# Side-chain replacements in a minibinder against a DNA polymerase beta domain protein

The target was the DNA polymerase beta domain protein region from Thermaerobacter.

Target sequence: MQVRVWKIDRGAVLEQVKRWADDLLRRVAEVEAVVLFGSMARGDATAHSDVDLLIVLRQSDLPFHERGRSIPHPPVPVPVELFPYTVAEVETMLREGWGMAVPAARDGLVLAERDGAWKALISG

Starting binder sequence: MASRAWRRVKRRLKRIIRRLRRLAEERGNEDLIEFADEVLAKIEKAPEHRRDSVIYRVDRFLFQSYYYGVISREEARRYLRILERIRRIRR

Structure prediction before any mutation:
């Protein structure tokens, strides 16, 4: 049964996504970082807000639009969007001041990262 | 419920993607063509409360179009300004 106007428990959602992100890093060697961005990261989420996740990959042999198909979504009661980009693509976004890597670096919440990989990317 | 403003935004975004799809076709970039078709489908079926998700998907497509050299940096920046104006439009 769908509850009327649901107040999303942001904390519970974030806790579940964090655990999922930690599991993803453990299971998928190519994943360097998982960064939450968008309204959920900024704390201005509404009942209809998505969980938007930047998935930083060391590399990928897949076309960019196919990369997310093999990544299971976190088990949360809100829509999830995965944005899998390689390190090289993220570096280009940051250098050009473009793409979602910029707001992820500015307002993002790092849910999981390998050996400071995200910190190194946004510092360099 | 989709507003008239939202339907107009969807039409404008689809027009942009179709133009870039044609450029990808001219260059034989099969991956961008497939991505464009996925983005078009996402735009078509998206309800108004999913507009941020659509905008992020279009932004990703613009970046890939630039990254693979289908559009210049200057062209990409013009499209990004359009996305920013759309982001500011109230429902």

Binding was never measured, and every structure and outcome described here came from computational prediction.

## Helices 2 to 4 and the target's hydrophobic patches

The mutant p.Phe63Leu/p.Tyr66His was a much poorer predicted binder than the starting design, which remained the template. In binder helix 3, Phe63 had nestled among target Glu89, Thr92, Met93 and Trp98, while Tyr66 lay against target Trp98 and hydrogen-bonded to Glu96. The mutant could not be placed reliably, perhaps because smaller side chains covered this patch poorly.

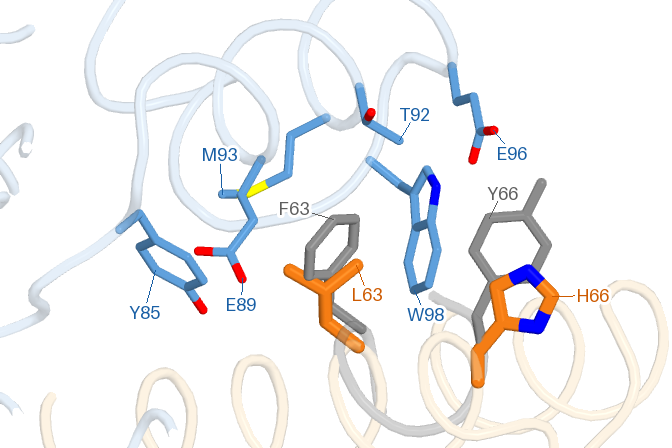
The p.Phe63Leu/p.Tyr66His sites near target Met93, Glu96 and Trp98, with old side chains gray, new ones orange and target residues blue. Dashes in these pictures mark polar contacts in a single prediction; the text counts only contacts that most of the models share.

With p.Asp31Leu/p.Leu80Val, the design was predicted to bind far more tightly, and it became the template. In helix 2, Asp31 had touched only target Pro63, whereas leucine also reached target Phe64 and His65, plausibly suiting these rings better than a carboxylate. Val80 in helix 4 preserved the contact with target Trp98, and binder Ser53 switched its hydrogen bonding from target Glu81 to Asp50 and Asp52. Neither replacement could be credited separately.

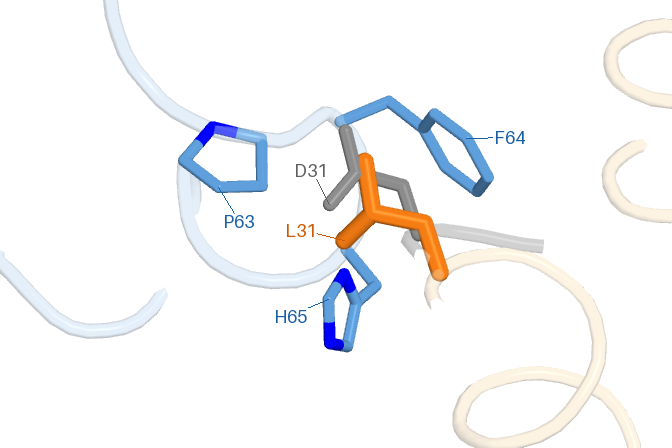
Replacement p.Asp31Leu beside target Pro63, Phe64 and His65.

The pair p.Leu31Val/p.Phe63His underperformed badly in silico and was discarded. No dependable binding arrangement emerged. Valine may have been too short to span target Pro63 to His65, and histidine too polar for the site beside target Met93 and Trp98.

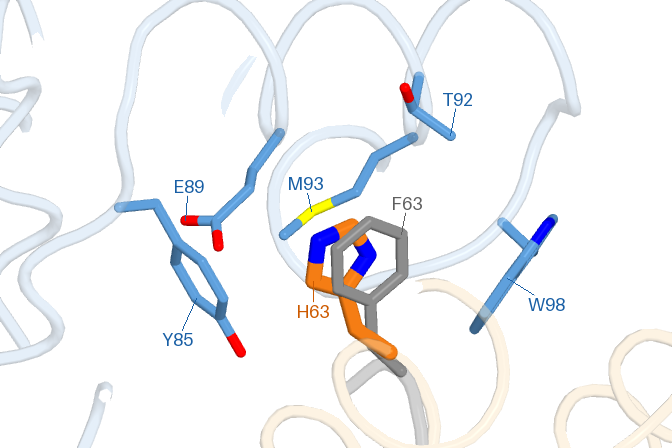
Replacement p.Phe63His near target Thr92, Met93 and Trp98.

Predicted binding was essentially unchanged by p.Leu31Asp/p.Tyr56Asn, so the template stood. Asp31 again touched only target Pro63. In helix 3, Tyr56 had covered target Phe37, Gly38, Asp52 and Phe83, while asparagine met Phe83 and Met100. Unless the replacements offset each other, Leu31 mattered less than its wider contacts suggested.

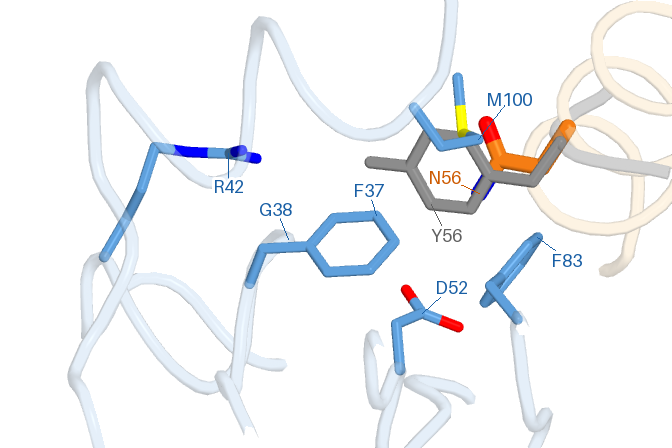
Replacement p.Tyr56Asn with target Phe37, Asp52, Phe83 and Met100.

## The middle and end of helix 3

By the model, p.Asp59Tyr/p.Tyr67Phe was much less likely to bind. Binder Asp59 had hydrogen-bonded to the backbone of target Met100, but tyrosine merely grazed Trp98 and Met100. Binder Phe67 kept the contacts with target Glu89 and Thr92 and added Ala88. Extra bulk at position 59, its lost bond or the missing hydroxyl at 67 could each have contributed.

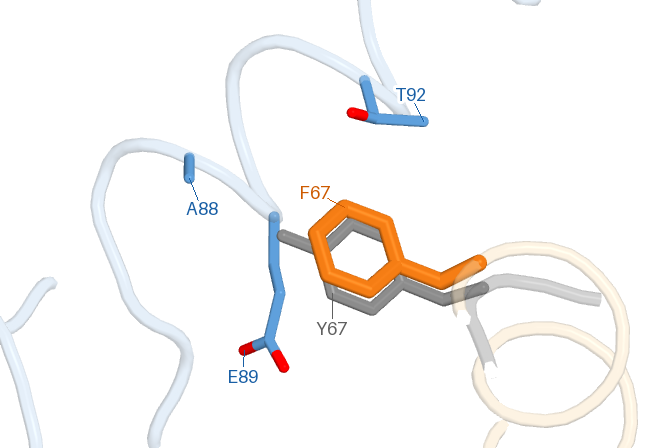
Replacement p.Tyr67Phe beside target Ala88, Glu89 and Thr92.

Mutant p.Phe63Leu/p.Tyr67Phe was predicted to bind far more weakly than the template. Leu63 retained target Met93 and Trp98 but exchanged Glu89 and Thr92 for Tyr85 and Met100, while binder Phe67 kept the tyrosine's partners. Binder Leu32 and Phe35 both lost target Phe64, suggesting that altered packing on helix 3 had unsettled helix 2.

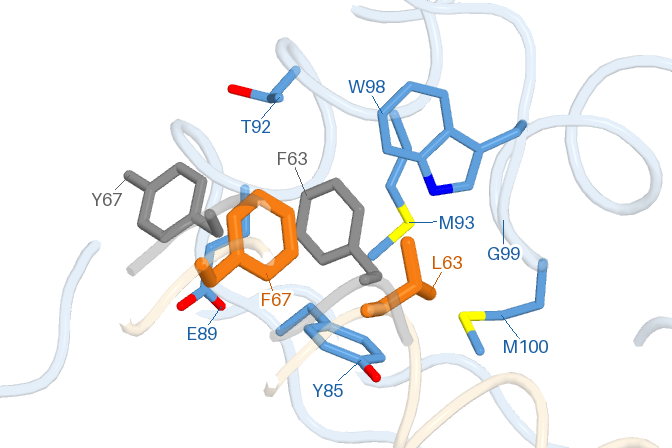
The p.Phe63Leu/p.Tyr67Phe sites with target Glu89, Thr92, Met93 and Trp98.

The combination p.Leu31Met/p.Arg60Met matched the template in silico and was not adopted. Met31 touched only target Pro63. Binder Arg60 had bonded to the backbone of target Phe64 and rested on Tyr85, close to the like charge of Arg67; methionine lay against target Phe83, Tyr85 and Met100. Nonpolar packing and relief of repulsion may have repaid the lost hydrogen bond.

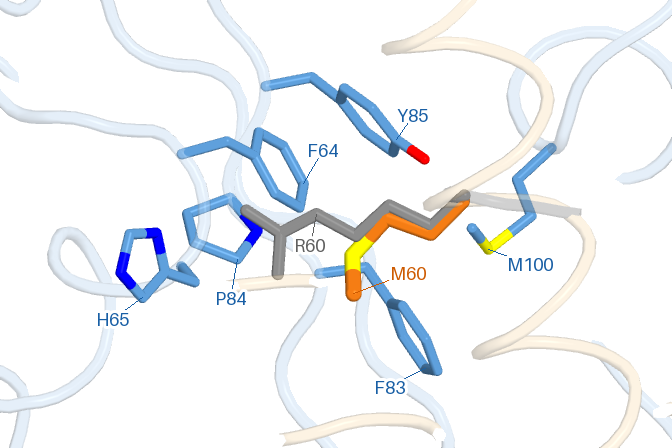
Replacement p.Arg60Met among target Phe64, Phe83, Tyr85 and Met100.

## The binder loop and its flanking helices

Together, p.Arg50Tyr/p.Leu62Val were expected to hurt greatly. Arg50, in the binder loop, had formed salt bridges with target Asp50 and Glu81, whereas tyrosine kept only the contact with Pro79. Val62 in helix 3 still touched target Trp98, although binder Asp59 lost its bond to target Met100. Removing a positive charge from this acidic patch was a plausible cause, but was not tested alone.

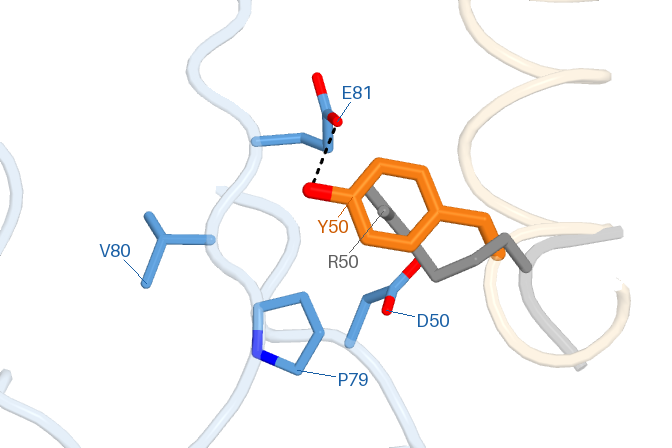
Replacement p.Arg50Tyr near target Asp50, Pro79 and Glu81.

Mutant p.Leu32Ala/p.Glu34Lys was a poorer predicted binder. On helix 2, Leu32 had leaned on target Phe64 and Glu34 had hydrogen-bonded to target His65; neither new residue held a lasting contact. The salt bridge from binder Glu38 to target Arg69 also disappeared, consistent with a general loosening of this helix.

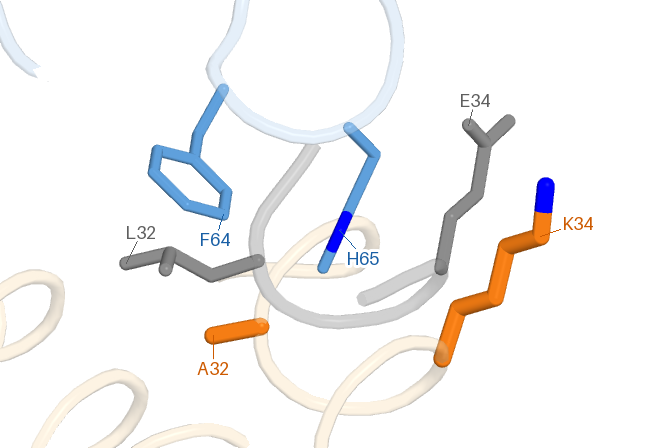
The p.Leu32Ala/p.Glu34Lys sites beside target Phe64 and His65.

The model rated p.Tyr56Leu/p.Arg57Val about as likely to bind as the template, which was retained. Leu56 preserved most of the tyrosine's contacts and added target Met100. Val57, also in helix 3, traded a salt bridge with target Glu81 for packing against Glu81 and Phe83. Binder Lys42 paired with that glutamate instead, possibly compensating.

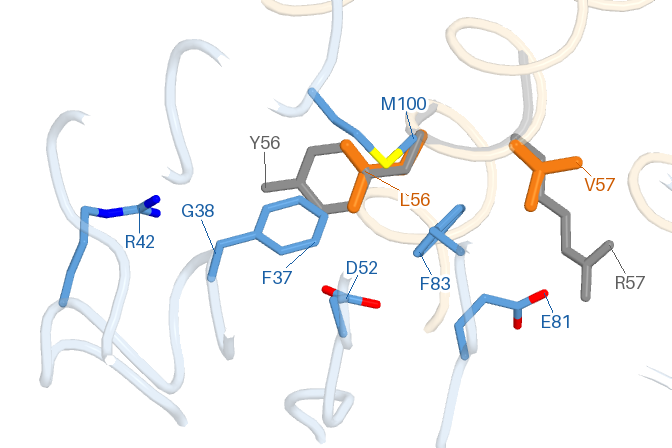
The p.Tyr56Leu/p.Arg57Val sites with target Phe37, Glu81 and Phe83.

## Helix 3 across the target's strands and Phe64

Mutant p.Ser53Met/p.Gln64Phe outperformed the template in silico and took its place. Met53 gave up the serine's hydrogen bonds to target Asp50 and Asp52 but stayed against Glu81. Binder Gln64 had touched target Phe64 and bonded to Glu89; the new ring packed against both and against target Tyr85, which binder Phe63 now reached too. A larger aromatic cluster may have outweighed the lost polar bonds, though a contribution from Met53 could not be excluded.

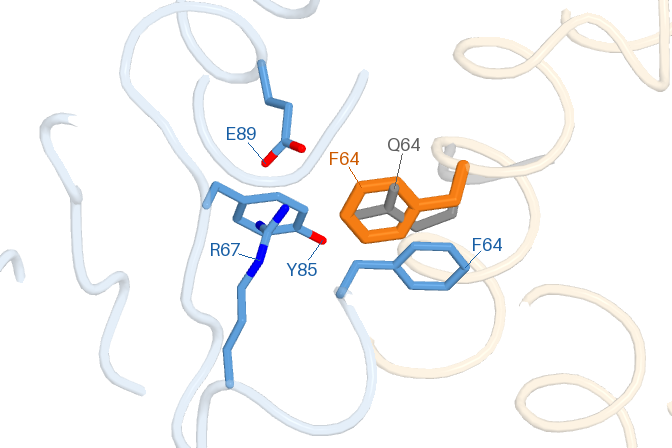
Binder replacement p.Gln64Phe among target Phe64, Tyr85 and Glu89.

Relative to this template, p.Asp59Ser/p.Arg60Asn was predicted to bind much more weakly. Ser59 bonded to the backbone of target Gly99, which the aspartate had only brushed. Asn60 exchanged the arginine's bonds to the target Phe64 and Pro84 backbone for bonds to Tyr85 and the Met100 backbone. Binder Phe35, Met53 and Tyr56 each lost packing, so satisfying the short polar side chains may have drawn the binder out of position.

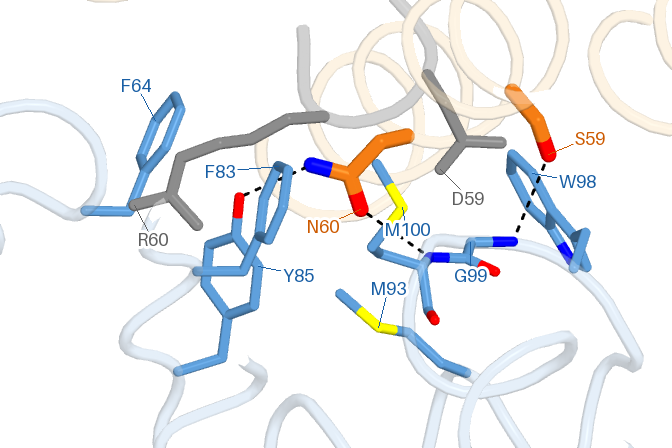
The p.Asp59Ser/p.Arg60Asn sites near target Tyr85, Gly99 and Met100.

Introducing p.Arg50Ser/p.Phe64Met made the design far less likely to bind, by the model. Ser50 offered a hydrogen bond to target Asp50 in place of salt bridges to Asp50 and Glu81. Binder Met64 touched target Phe64 and His65 but no longer Tyr85 or Glu89. The whole binder shifted, and its Leu31 and Leu32 left target Phe64, perhaps because two separate anchors had been altered at once.

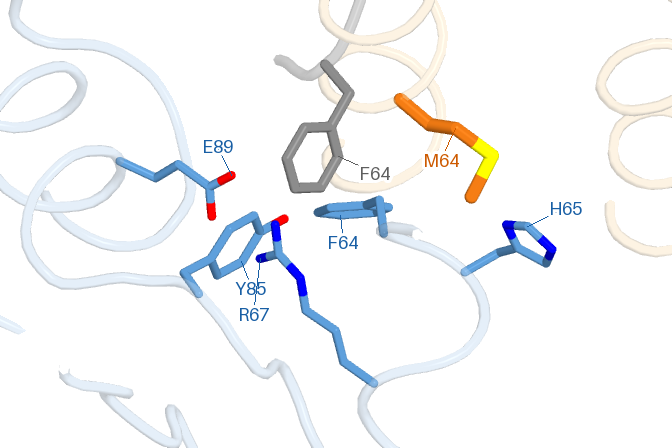
Binder replacement p.Phe64Met with target Phe64, His65, Tyr85 and Glu89.

The replacements p.Glu38Leu/p.Tyr56Asn were expected neither to help nor to hurt, and were not kept. Leu38 in helix 2 lost the salt bridge to target Arg69 and scarcely reached His65. Asn56 retained target Phe83 and Met100 while releasing Phe37 and Asp52. Neither the bridge nor the large ring appeared essential.

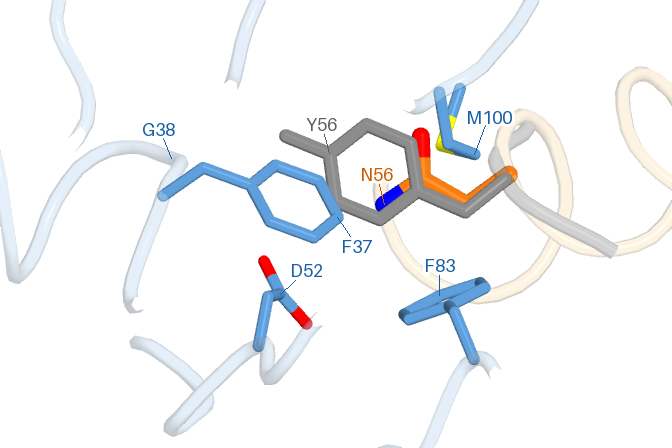
Replacement p.Tyr56Asn near target Phe37, Asp52, Phe83 and Met100.

## The surfaces around target Trp98 and Tyr85

Mutant p.Phe63Met/p.Val80Leu underperformed severely in silico, and its placement on the target was uncertain. Binder Phe63 had been surrounded by target Tyr85, Glu89, Thr92, Met93 and Trp98, with binder Val80 also touching that tryptophan. Because the starting design had docked with Leu80, suspicion fell mainly on exchanging a rigid ring for flexible methionine.

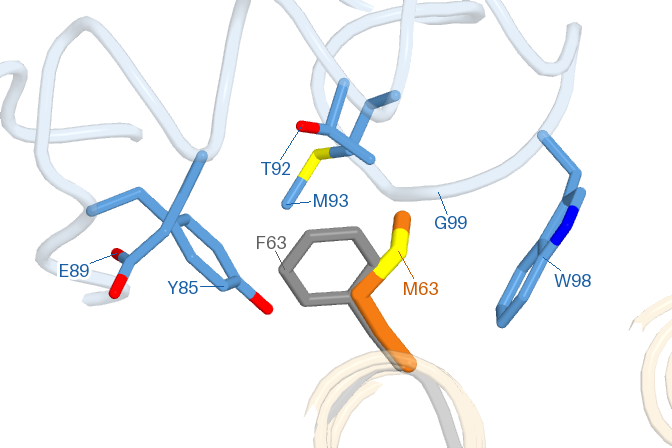
Replacement p.Phe63Met, overlaid on the template's pose, with target Tyr85, Met93 and Trp98.

For p.Phe63Arg/p.Tyr68Val, far weaker binding was predicted, with no trustworthy complex. Arginine would have brought a charge into the largely nonpolar site of binder Phe63. Valine, further along helix 3, may have been too short to reach target Phe64 as Tyr68 had.

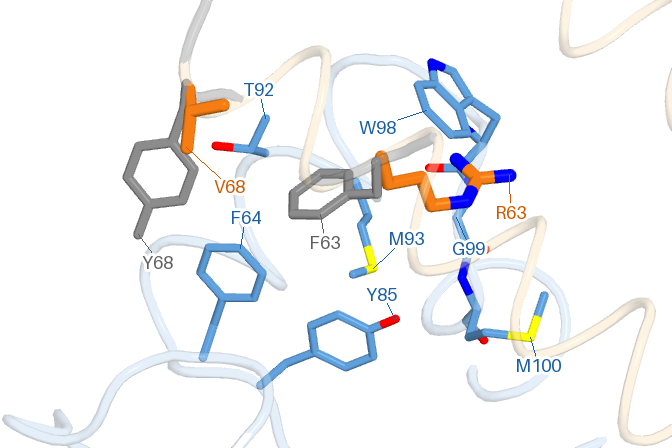
The p.Phe63Arg/p.Tyr68Val sites, overlaid on the template's pose, with target Phe64, Met93 and Trp98.

The pair p.Glu34Lys/p.Phe63Val gave a much poorer predicted binder that the model could not position with confidence. Lysine might have eased repulsion from target Glu66, but it removed the glutamate bonded to target His65. Valine, small and ill-suited to helices, probably could not fill the space beside target Met93 and Trp98.

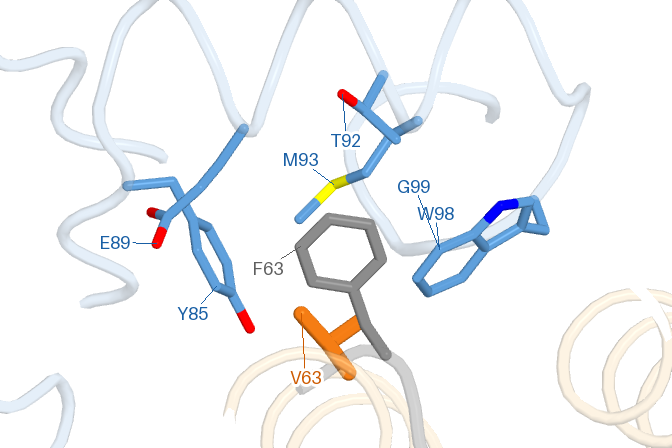
Replacement p.Phe63Val near target Tyr85, Met93 and Trp98.

Combining p.Glu34Ala/p.Arg60Pro was expected to hurt substantially. Ala34 barely met target His65 and lacked the glutamate's hydrogen bond. Pro60 touched target Phe64 and Met100 without the arginine's bonds to the target backbone. Proline has no amide hydrogen and may also have distorted helix 3; binder Leu31 and Leu32 again parted from target Phe64.

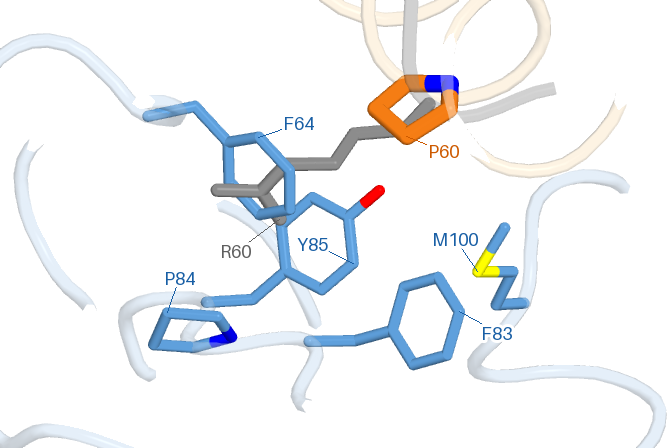
Replacement p.Arg60Pro among target Phe64, Pro84, Tyr85 and Met100.

## The target's acidic patch

Mutant p.Met53Arg/p.Glu75Gln performed on a par with the template in silico and was not adopted. Where Met53 had touched only target Glu81, arginine added salt bridges to target Asp50 and Asp52 and bonds to the Val51 and Pro79 backbone. Position 75 in helix 4 made no persistent contact in either form. Binder Arg50 lost its bridge to target Glu81, so the two arginines may have competed for one acidic patch.

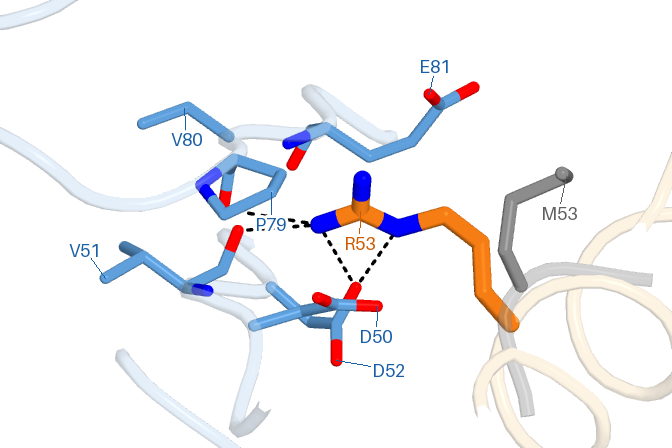
Replacement p.Met53Arg with target Asp50, Asp52, Pro79 and Glu81.

## The interface as a whole

The best design carried p.Asp31Leu/p.Ser53Met/p.Gln64Phe/p.Leu80Val. It was a far better predicted binder than the starting design, and its interface was modelled with confidence.

Final binder sequence: MASRAWRRVKRRLKRIIRRLRRLAEERGNELLIEFADEVLAKIEKAPEHRRDMVIYRVDRFLFFSYYYGVISREEARRYVRILERIRRIRR

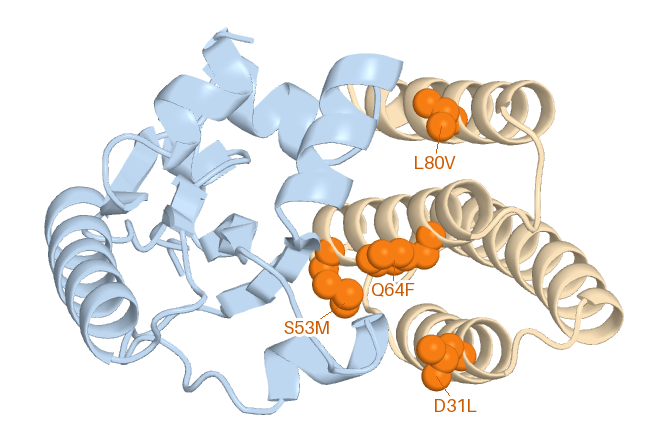
The final complex, with the target pale blue, the binder pale orange and side chains that differ from the start as orange spheres.

The predictions favored an aromatic core on binder helix 3, with Phe63 between target Tyr85, Met93 and Trp98, and binder Phe64 against target Phe64 and Tyr85. Every mutant with leucine, histidine, methionine, arginine or valine at position 63 fared far worse, as did both with Phe67, although each carried a second replacement. On either side, the favored designs had nonpolar binder residues at 31, 32 and 35 against target Phe64, Glu34 at target His65, and binder Leu62, Tyr66 and Val80 around target Trp98.

The predictions also favored arginine at binder position 50, facing target Asp50 and Glu81, and a long side chain at 60, where methionine was tolerated but mutants with asparagine or proline were not. Binder positions 31, 38, 53, 56 and 57 accepted varied chemistry, and extra salt bridges did not by themselves improve predicted binding. On this evidence from paired replacements, the changes to avoid were removing the rings at binder positions 63 and 64, neutralizing Arg50, shortening residue 60 and stripping helix 2 of its contacts with target Phe64 and His65.